A nanobody against a TIGR04076 family protein

The target is a TIGR04076 family protein from the TACK group, possibly a single domain of it.

Target sequence: MSLSRGYLVEVVVKEVRGFCSIGYKPGDRFIIEKYYIRSNQEKPICLHALSSMLTLITPFLKGVSARDLGIGSEDNVGYVQCPDPGKPYTCGGTVVFELKRTNLK

Starting nanobody, numbered sequentially along the chain: QVQLQESGGGLVQPGGSLRLSCAASGTTIGSLYLGWYRQAPGKERELVASIFTDDDPDYAESVEGRFTISRDNVKNTLYLQMNSLKPEDTAMYYCRDFFHSSWGQGTQVTVSS

Co-folded model of the target and the binder:
């Protein structure tokens, strides 16, 4: 029984509102497959952003649709934001990530 | 900026073999997450094979056992060895760098008797 050839998820910065100290820009991305995060290390992976998607990633990688997870209107594309609500509540900003799932079947 | 150039496509009979190449420039290929996609007429582009730095490649079920993805860090080139080709493998083949979402121009593979 192999789990290695099911799905991968591209986590792609879609939008940045306000200030992001990491400097994320639309198009920045990292990959999640199996139980790995894969990154070219050009920018750090925001721990708070990662924490906001952890409960969603595993079922998404196992085939639960983004629609059923409540994060999108399609099966293979979902959206999650970092927990920073931005001004007026913080001095920072909000990053919206697109989660694009690809099936190797 | 990363640039990718595919080559090696062509016309081949069923059961034949081809080796596709994807030459990279603008970065070292060894640090990339790379894949081969294919797109048949009227179909969506599909991921066929992928490889990361740990040399643990992944394959679509339809090509496993027949195709082999590999890289040569000295030549900065990604390869797809395609054996036991079938008419269903006919498609435009693209290499992709996942980290930069960079694509090559594609190379046509046609499997026809």
């Amino acid at each position: 029984m192999s789990l290695s050839r099911g799905y991968l998820v591209e986590v792609v910065v879609k939008e940045v509102r306000g200030f992001c100290s990491i400097g994320y820009k639309p198009g920045d991305r990292f990959i999640i497959e199996k139980y790995y995060i894969r990154s070219n290390q050009e920018k750090p992976i925001c721990l708070h952003a990662l924490s906001s998607m952890l409960t969603l990633i595993t079922p998404f990688l196992k085939g639960v649709s983004a629609r059923d997870l409540g994060i999108g209107s399609e099966d293979n594309v979902g959206y999650v934001q970092c927990p920073d609500p931005g001004k007026p509540y913080t001095c920072g900003g909000t990053v919206v990530f697109e989660l694009k799932r690809t099936n190797l079947k | 900026q990363v640039q990718l150039q595919e080559s090696g496509g062509g016309l081949v009979q069923p059961g034949g073999s081809l080796r596709l190449s994807c030459a990279a420039s603008g970065t070292t290929i060894g640090s990339l997450y790379l894949g081969w996609y294919r797109q048949a007429p009227g179909k969506e582009r599909e991921l066929v094979a992928s490889i990361f730095t740990d040399d643990d490649p992944d394959y679509a079920e339809s090509v496993e056992g027949r195709f082999t993805i590999s890289r040569d860090n000295v030549k900065n080139t990604l390869y797809l060895q395609m054996n036991s080709l079938k008419p269903e493998d006919t498609a435009m083949y693209y290499c992709r760098d996942f980290f930069h979402s960079s694509w090559g121009q594609g190379t046509q593979v046609t499997v026809s008797s």

All structures and effects described here are predictions from a structural model, unverified by measurement.

Mutant 1. My guess from the model is that p.Phe52Trp/p.Arg96Glu/p.Phe98Glu weakens binding relative to the starting design, the first incumbent. There, the binder's CDR2 Phe52 rests against target Arg38, while in CDR3, Arg96 forms a salt bridge with target Glu10 and Phe98 covers target Leu8 and Ile31. The mutant has no reliable placement. Plausibly, Glu96 repels Glu10 and Glu98 brings charge onto a hydrophobic patch.

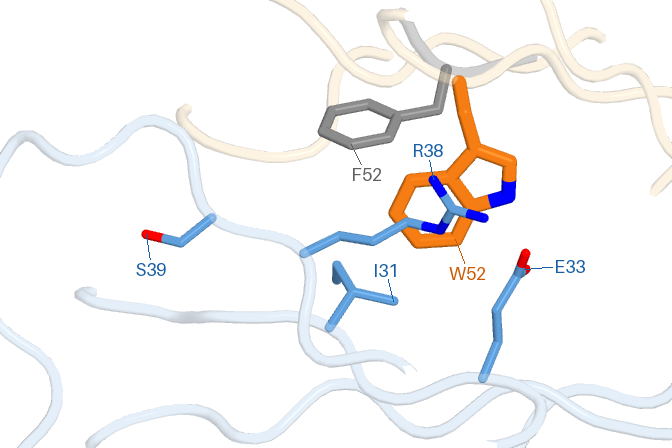
The binder's p.Phe52Trp, overlaid on the earlier pose near target Ile31, Glu33 and Arg38, with the old side chain gray, the new one orange and target residues blue. Dashes in these pictures mark polar contacts in a single prediction; the discussion ignores those that don't recur across predictions.

Mutant 2. Put simply, p.Tyr59Gly/p.Phe99Leu is predicted to make the binder stick less tightly than the incumbent. CDR2 Tyr59 only grazes target Arg5 and Leu104, but CDR3 Phe99 lies across target Ile31, Arg38, Ser39 and Asn40. No dependable pose emerges. Leucine may cover too little of that surface, and glycine may loosen CDR2.

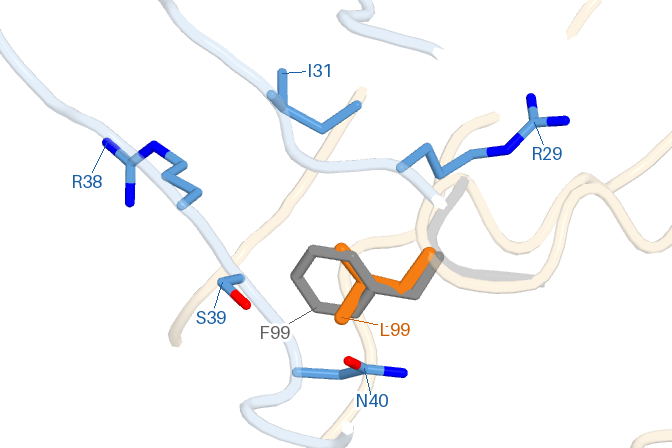
p.Phe99Leu overlaid on the earlier pose, near target Ile31, Arg38, Ser39 and Asn40.

Mutant 3. Our calculations indicate that p.Tyr59Leu/p.Phe98Asp/p.His100Asn disfavors complex formation. Besides changing the peripheral Tyr59, it removes the Phe98 ring and CDR3 His100, which hydrogen-bonds to target Glu42. The model cannot settle on a pose. As in mutant 1, an acid facing target Leu8 and Ile31 is a suspect.

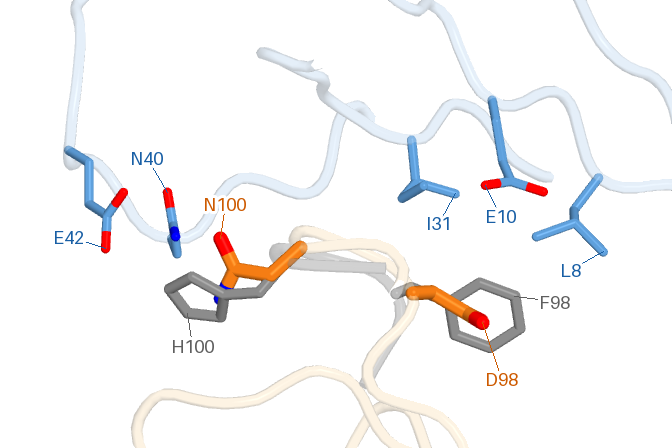
p.Phe98Asp/p.His100Asn overlaid on the earlier pose, near target Leu8, Ile31 and Glu42.

Mutant 4. Following p.Phe52Trp/p.Asp58Ser/p.Tyr59Arg, the target is expected to be bound worse than by the incumbent. CDR2 Asp58 pairs with target Lys34 and touches Leu104, though it lies near the like charge of Glu33. Serine gives up the pairing, and Arg59 could bring positive charge toward target Arg5. With the new placement uncertain, neither explanation is established.

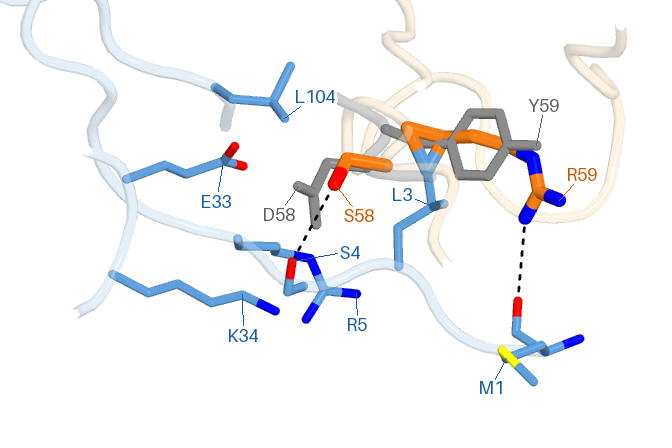
p.Asp58Ser/p.Tyr59Arg with target Arg5, Glu33, Lys34 and Leu104.

Mutant 5. My guess is that p.Phe52Tyr/p.Asp56Tyr/p.Phe99Arg weakens predicted binding. Tyr52 keeps a ring at the position facing target Arg38, but Tyr56 cannot reproduce the salt bridge from CDR2 Asp56 to target Lys34. Arg99 would also put like charge beside Arg38. No convincing complex results.

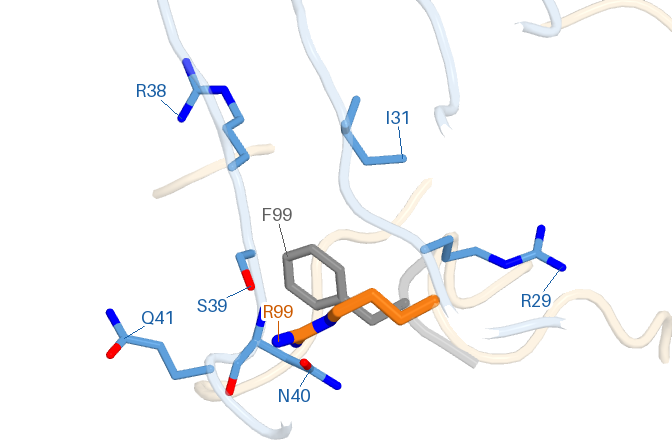
p.Phe99Arg overlaid on the earlier pose, near target Arg29, Ile31 and Arg38.

Mutant 6. Put simply, p.Phe99Trp/p.Ser101Asp makes the binder stick more tightly in the model. Trp99 keeps the contacts with target Ile31, Arg38, Ser39 and Asn40, probably covering them more fully with its larger ring system. In CDR3, Ser101 only brushes target Arg29, whereas Asp101 sits against it with a complementary charge. The binder's His100 loses its hydrogen bond to Glu42. Either mutation could supply the gain, and both carry forward in the new incumbent.

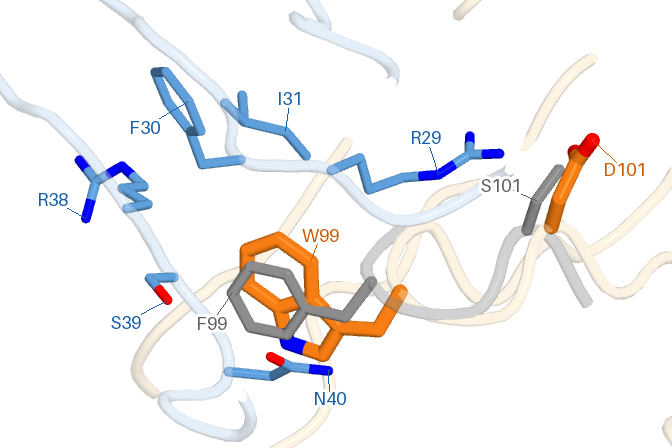
p.Phe99Trp/p.Ser101Asp with target Arg29, Ile31, Arg38, Ser39 and Asn40.

Mutant 7. Our calculations indicate that p.Asp56Gly/p.Trp99Met/p.Asp101Arg strongly disfavors complex formation. In the incumbent, Asp56 now pairs with target Arg38, which glycine cannot do. Methionine lacks the flat face of Trp99, and Arg101 would confront target Arg29. Any of these could explain why no trustworthy pose remains.

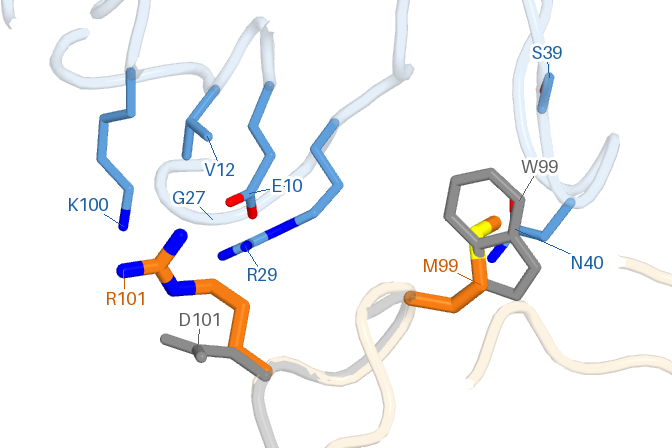
p.Trp99Met/p.Asp101Arg overlaid on the earlier pose, near target Arg29, Ser39 and Asn40.

Mutant 8. Following p.Asp58Lys/p.Trp99Gln, the target is predicted to be bound far worse than by the incumbent. Lys58 might suit target Glu33, but it replaces a salt bridge to Lys34 with likely repulsion. Gln99 offers a small polar group where tryptophan covers target Ile31 and Arg38. The binder's position becomes uncertain.

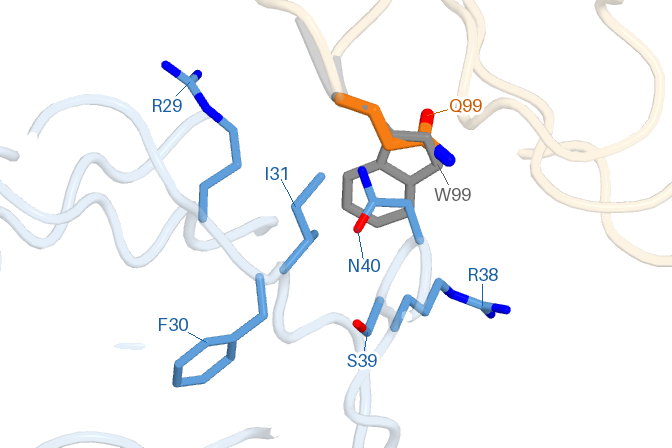
p.Trp99Gln overlaid on the earlier pose, near target Ile31, Arg38, Ser39 and Asn40.

Mutant 9. My guess from the model is that p.Phe98Tyr/p.Trp99Ile greatly weakens binding. Tyr98 adds a hydroxyl to the ring that meets target Leu8, Glu10 and Ile31, while Ile99 is hydrophobic but compact and branched. There is no reliable pose. Together with the earlier mutants, this suggests that position 99 needs an aromatic face, although it never changes alone.

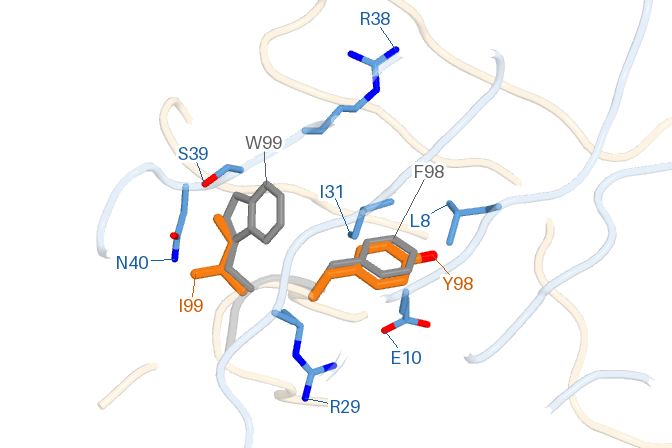
p.Phe98Tyr/p.Trp99Ile overlaid on the earlier pose, near target Leu8, Glu10, Ile31 and Arg38.

Mutant 10. Put simply, p.Thr28Asp/p.Ser31Lys is expected to leave the binder sticking about as tightly as before. Neither CDR1 position makes lasting contact with the target, before or after, so the new charges presumably face solvent. The incumbent stays.

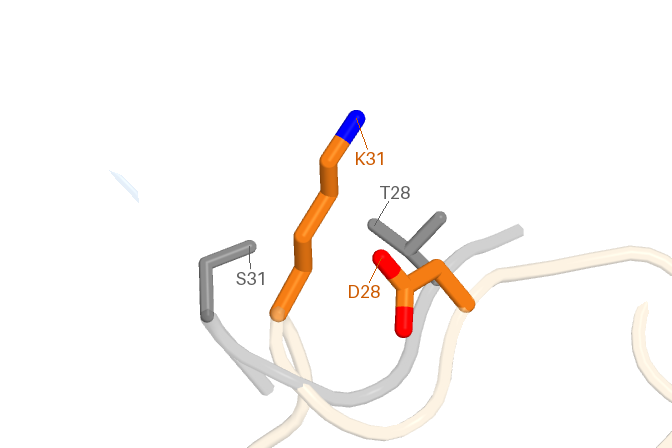
p.Thr28Asp/p.Ser31Lys, with no target residue close enough to be drawn.

Mutant 11. Our calculations indicate that p.Tyr33Ile/p.Tyr59Pro strongly disfavors complex formation. CDR1 Tyr33 nestles against target Ile31 and Arg38 and hydrogen-bonds to target Glu33. Isoleucine has neither its ring nor its hydroxyl. Position 59 only skims target Leu104, but proline could distort the backbone there. The mutant finds no clear placement.

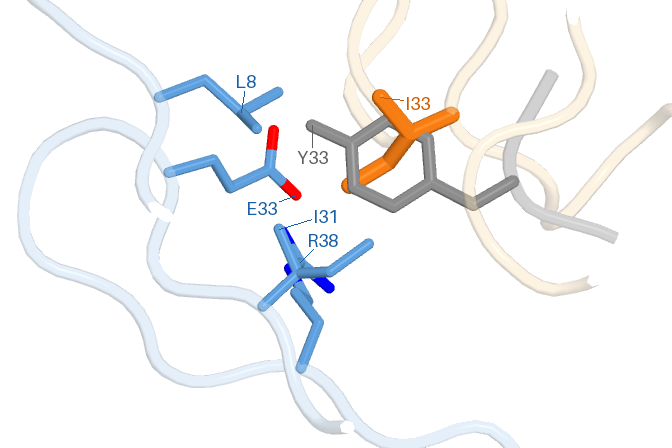
p.Tyr33Ile with target Leu8, Ile31, Glu33 and Arg38.

Mutant 12. Following p.Tyr33Leu/p.Tyr59Asp/p.Arg96Ser, predicted binding is far worse than the incumbent's. Leu33 cannot hydrogen-bond through its side chain to target Glu33, and Asp59 adds charge at the rim. Ser96 removes a positive charge near target Arg29 and Lys100, but also forfeits the salt bridge with Glu10. With no credible pose, any relief seems outweighed by the combined losses.

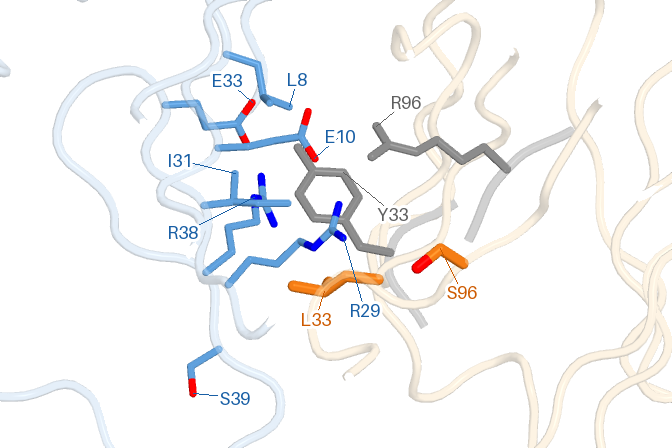
p.Tyr33Leu/p.Arg96Ser with target Glu10, Arg29, Ile31, Glu33 and Arg38.

Mutant 13. My guess is that p.Phe52Leu/p.Pro57Thr/p.Phe98Leu greatly weakens predicted binding. CDR2 Pro57 has no persistent target contact, whereas Phe52 meets target Arg38 and Phe98 meets Leu8, Glu10 and Ile31. The model gives no firm pose. Leu98 may underfill its patch, though the CDR2 mutations could contribute.

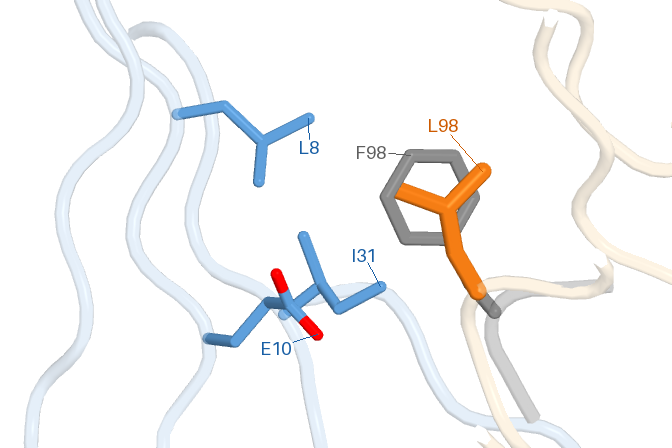
p.Phe98Leu overlaid on the earlier pose, near target Leu8, Glu10 and Ile31.

Mutant 14. Put simply, p.Tyr33His/p.Tyr59Trp/p.Arg96Phe is predicted to make the binder stick much less tightly. His33 is aromatic and polar, but may be too short to reach target Glu33 as tyrosine does. Phe96 cannot pair with target Glu10, and Trp59 adds bulk at the edge near Leu104. The binding mode is unresolved.

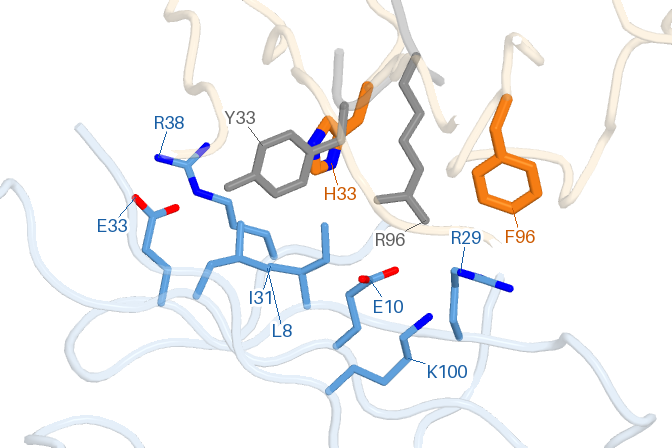
p.Tyr33His/p.Arg96Phe with target Glu10, Arg29, Ile31, Glu33 and Arg38.

Mutant 15. Our calculations indicate that p.Phe52Pro/p.Pro57Thr/p.Tyr59Phe strongly favors complex formation. Pro52 still touches target Arg38, Thr57 stays clear of the target, and Phe59 still only grazes Leu104. Elsewhere, the binder's Tyr33 now also leans against target Glu33, and Asp58 escapes that residue's like charge. Framework Glu61 shifts its backbone hydrogen bond from target Leu104 to Lys105, while losing its packing against Lys105. The mutated residues' own contacts do not explain the gain, but moving the proline may reshape CDR2 and seat its neighbors better. Thr57 also appears in mutant 13, so it guarantees nothing alone. All three mutations carry forward in the new incumbent.

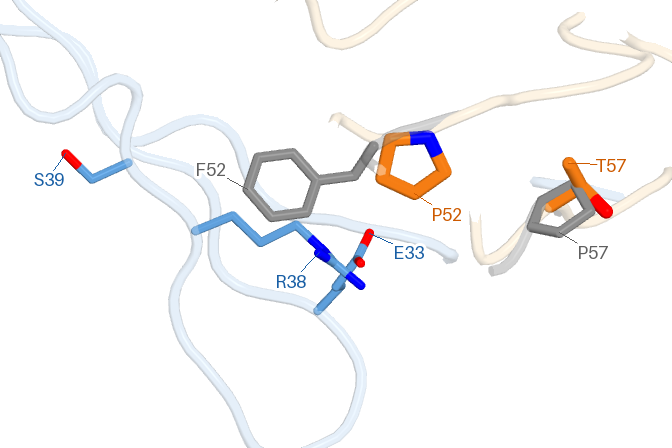
p.Phe52Pro/p.Pro57Thr with target Glu33, Arg38 and Ser39.

Mutant 16. Following p.Asp56Asn/p.Phe59Leu/p.Phe98Tyr, the target is expected to be bound worse than by the incumbent. Asp56 bridges target Lys34 and Arg38, but neutral Asn56 keeps no regular contact. Leu59 brushes Leu104 as before. Tyr98 retains the contacts with target Leu8, Glu10 and Ile31, but loses the backbone hydrogen bond from Phe98 to Arg29. These lost polar interactions probably account for the decline.

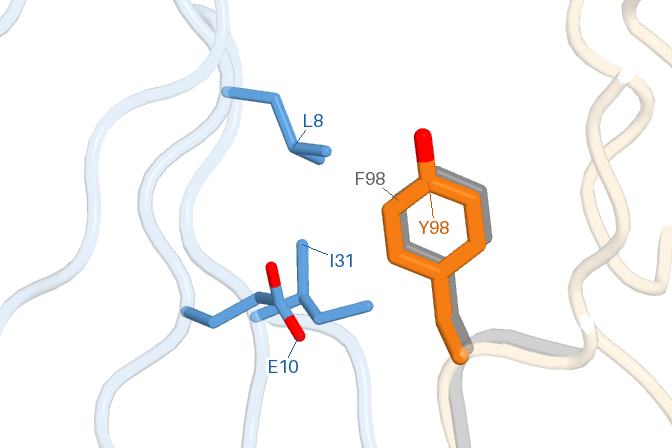
p.Phe98Tyr with target Leu8, Glu10 and Ile31.

Mutant 17. My guess from the model is that p.Tyr33Gly/p.Asp54Thr/p.Phe98Leu greatly weakens binding. Glycine strips away the side chain that spans target Leu8, Ile31, Glu33 and Arg38, and Leu98 shrinks the other ring on that patch. Thr54 gives up the salt bridge from CDR2 Asp54 to target Arg38. No dependable pose survives.

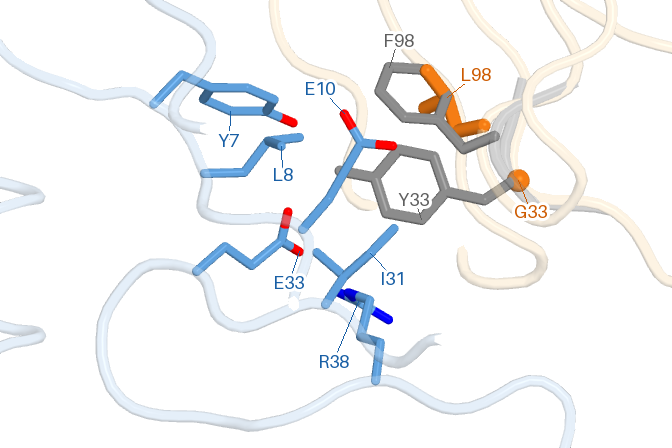
p.Tyr33Gly/p.Phe98Leu overlaid on the earlier pose, near target Leu8, Ile31, Glu33 and Arg38.

Mutant 18. Put simply, p.Tyr33Leu/p.Asp101Gly makes the binder stick much less tightly in the model, which can no longer place it with confidence. Asp101 now only skirts target Arg29 and Lys100, so losing the Tyr33 ring and its hydrogen bond to target Glu33 seems the likelier cause. Glycine could also loosen CDR3.

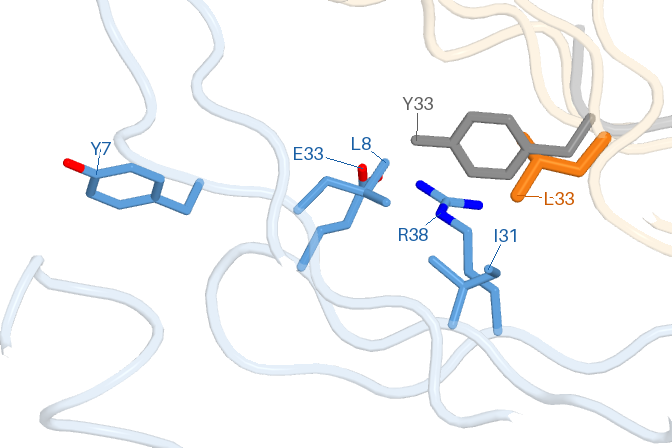
p.Tyr33Leu with target Leu8, Ile31, Glu33 and Arg38.

The best design overall is mutant 15, which carries p.Phe52Pro/p.Pro57Thr/p.Tyr59Phe/p.Phe99Trp/p.Ser101Asp relative to the start. It is predicted to bind far better than the starting nanobody, with moderate confidence in the interface.

Final sequence: QVQLQESGGGLVQPGGSLRLSCAASGTTIGSLYLGWYRQAPGKERELVASIPTDDDTDFAESVEGRFTISRDNVKNTLYLQMNSLKPEDTAMYYCRDFWHDSWGQGTQVTVSS

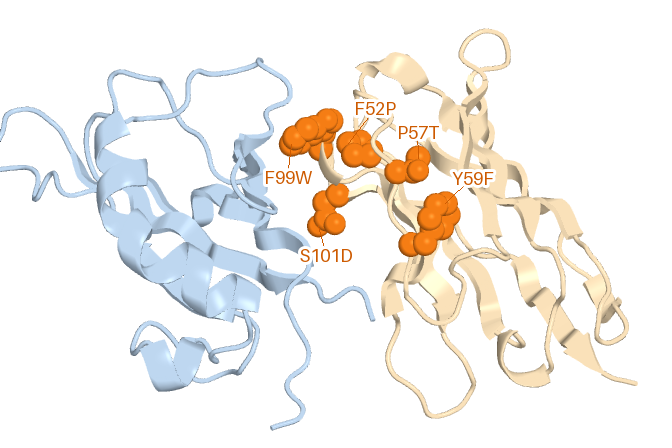
The whole final complex, with the target pale blue, the binder pale orange and side chains that differ from the start as orange spheres.

The predictions favor an aromatic cluster over the target's strand residues Leu8, Ile31 and Arg38. Binder Tyr33 supplies a ring and a hydrogen bond to target Glu33, Phe98 covers Leu8 and Ile31, and Trp99 extends to the loop residues Ser39 and Asn40. Around this core they favor matched charges: binder Asp54 and Asp56 toward target Arg38, Asp56 also toward Lys34, and Arg96 toward Glu10. Binder Asp101 lies loosely near target Arg29.

The favored CDR2 combines Pro52, Thr57 and Phe59, perhaps for shape more than direct contact. Beside it, binder Leu47, Ser50, Asp58 and Ala60 cover the patch formed by target Tyr7, Thr102 and Leu104, with Ser50 hydrogen-bonding to Tyr7. Binder positions 28 and 31 appear to tolerate charge.

The predictions argue against non-aromatic residues at binder positions 33, 98 and 99, against losing the charges at 54, 56 and 96, and against positive side chains facing target Arg29, Lys34 or Arg38. Because every mutant combines mutations, each preference remains an inference.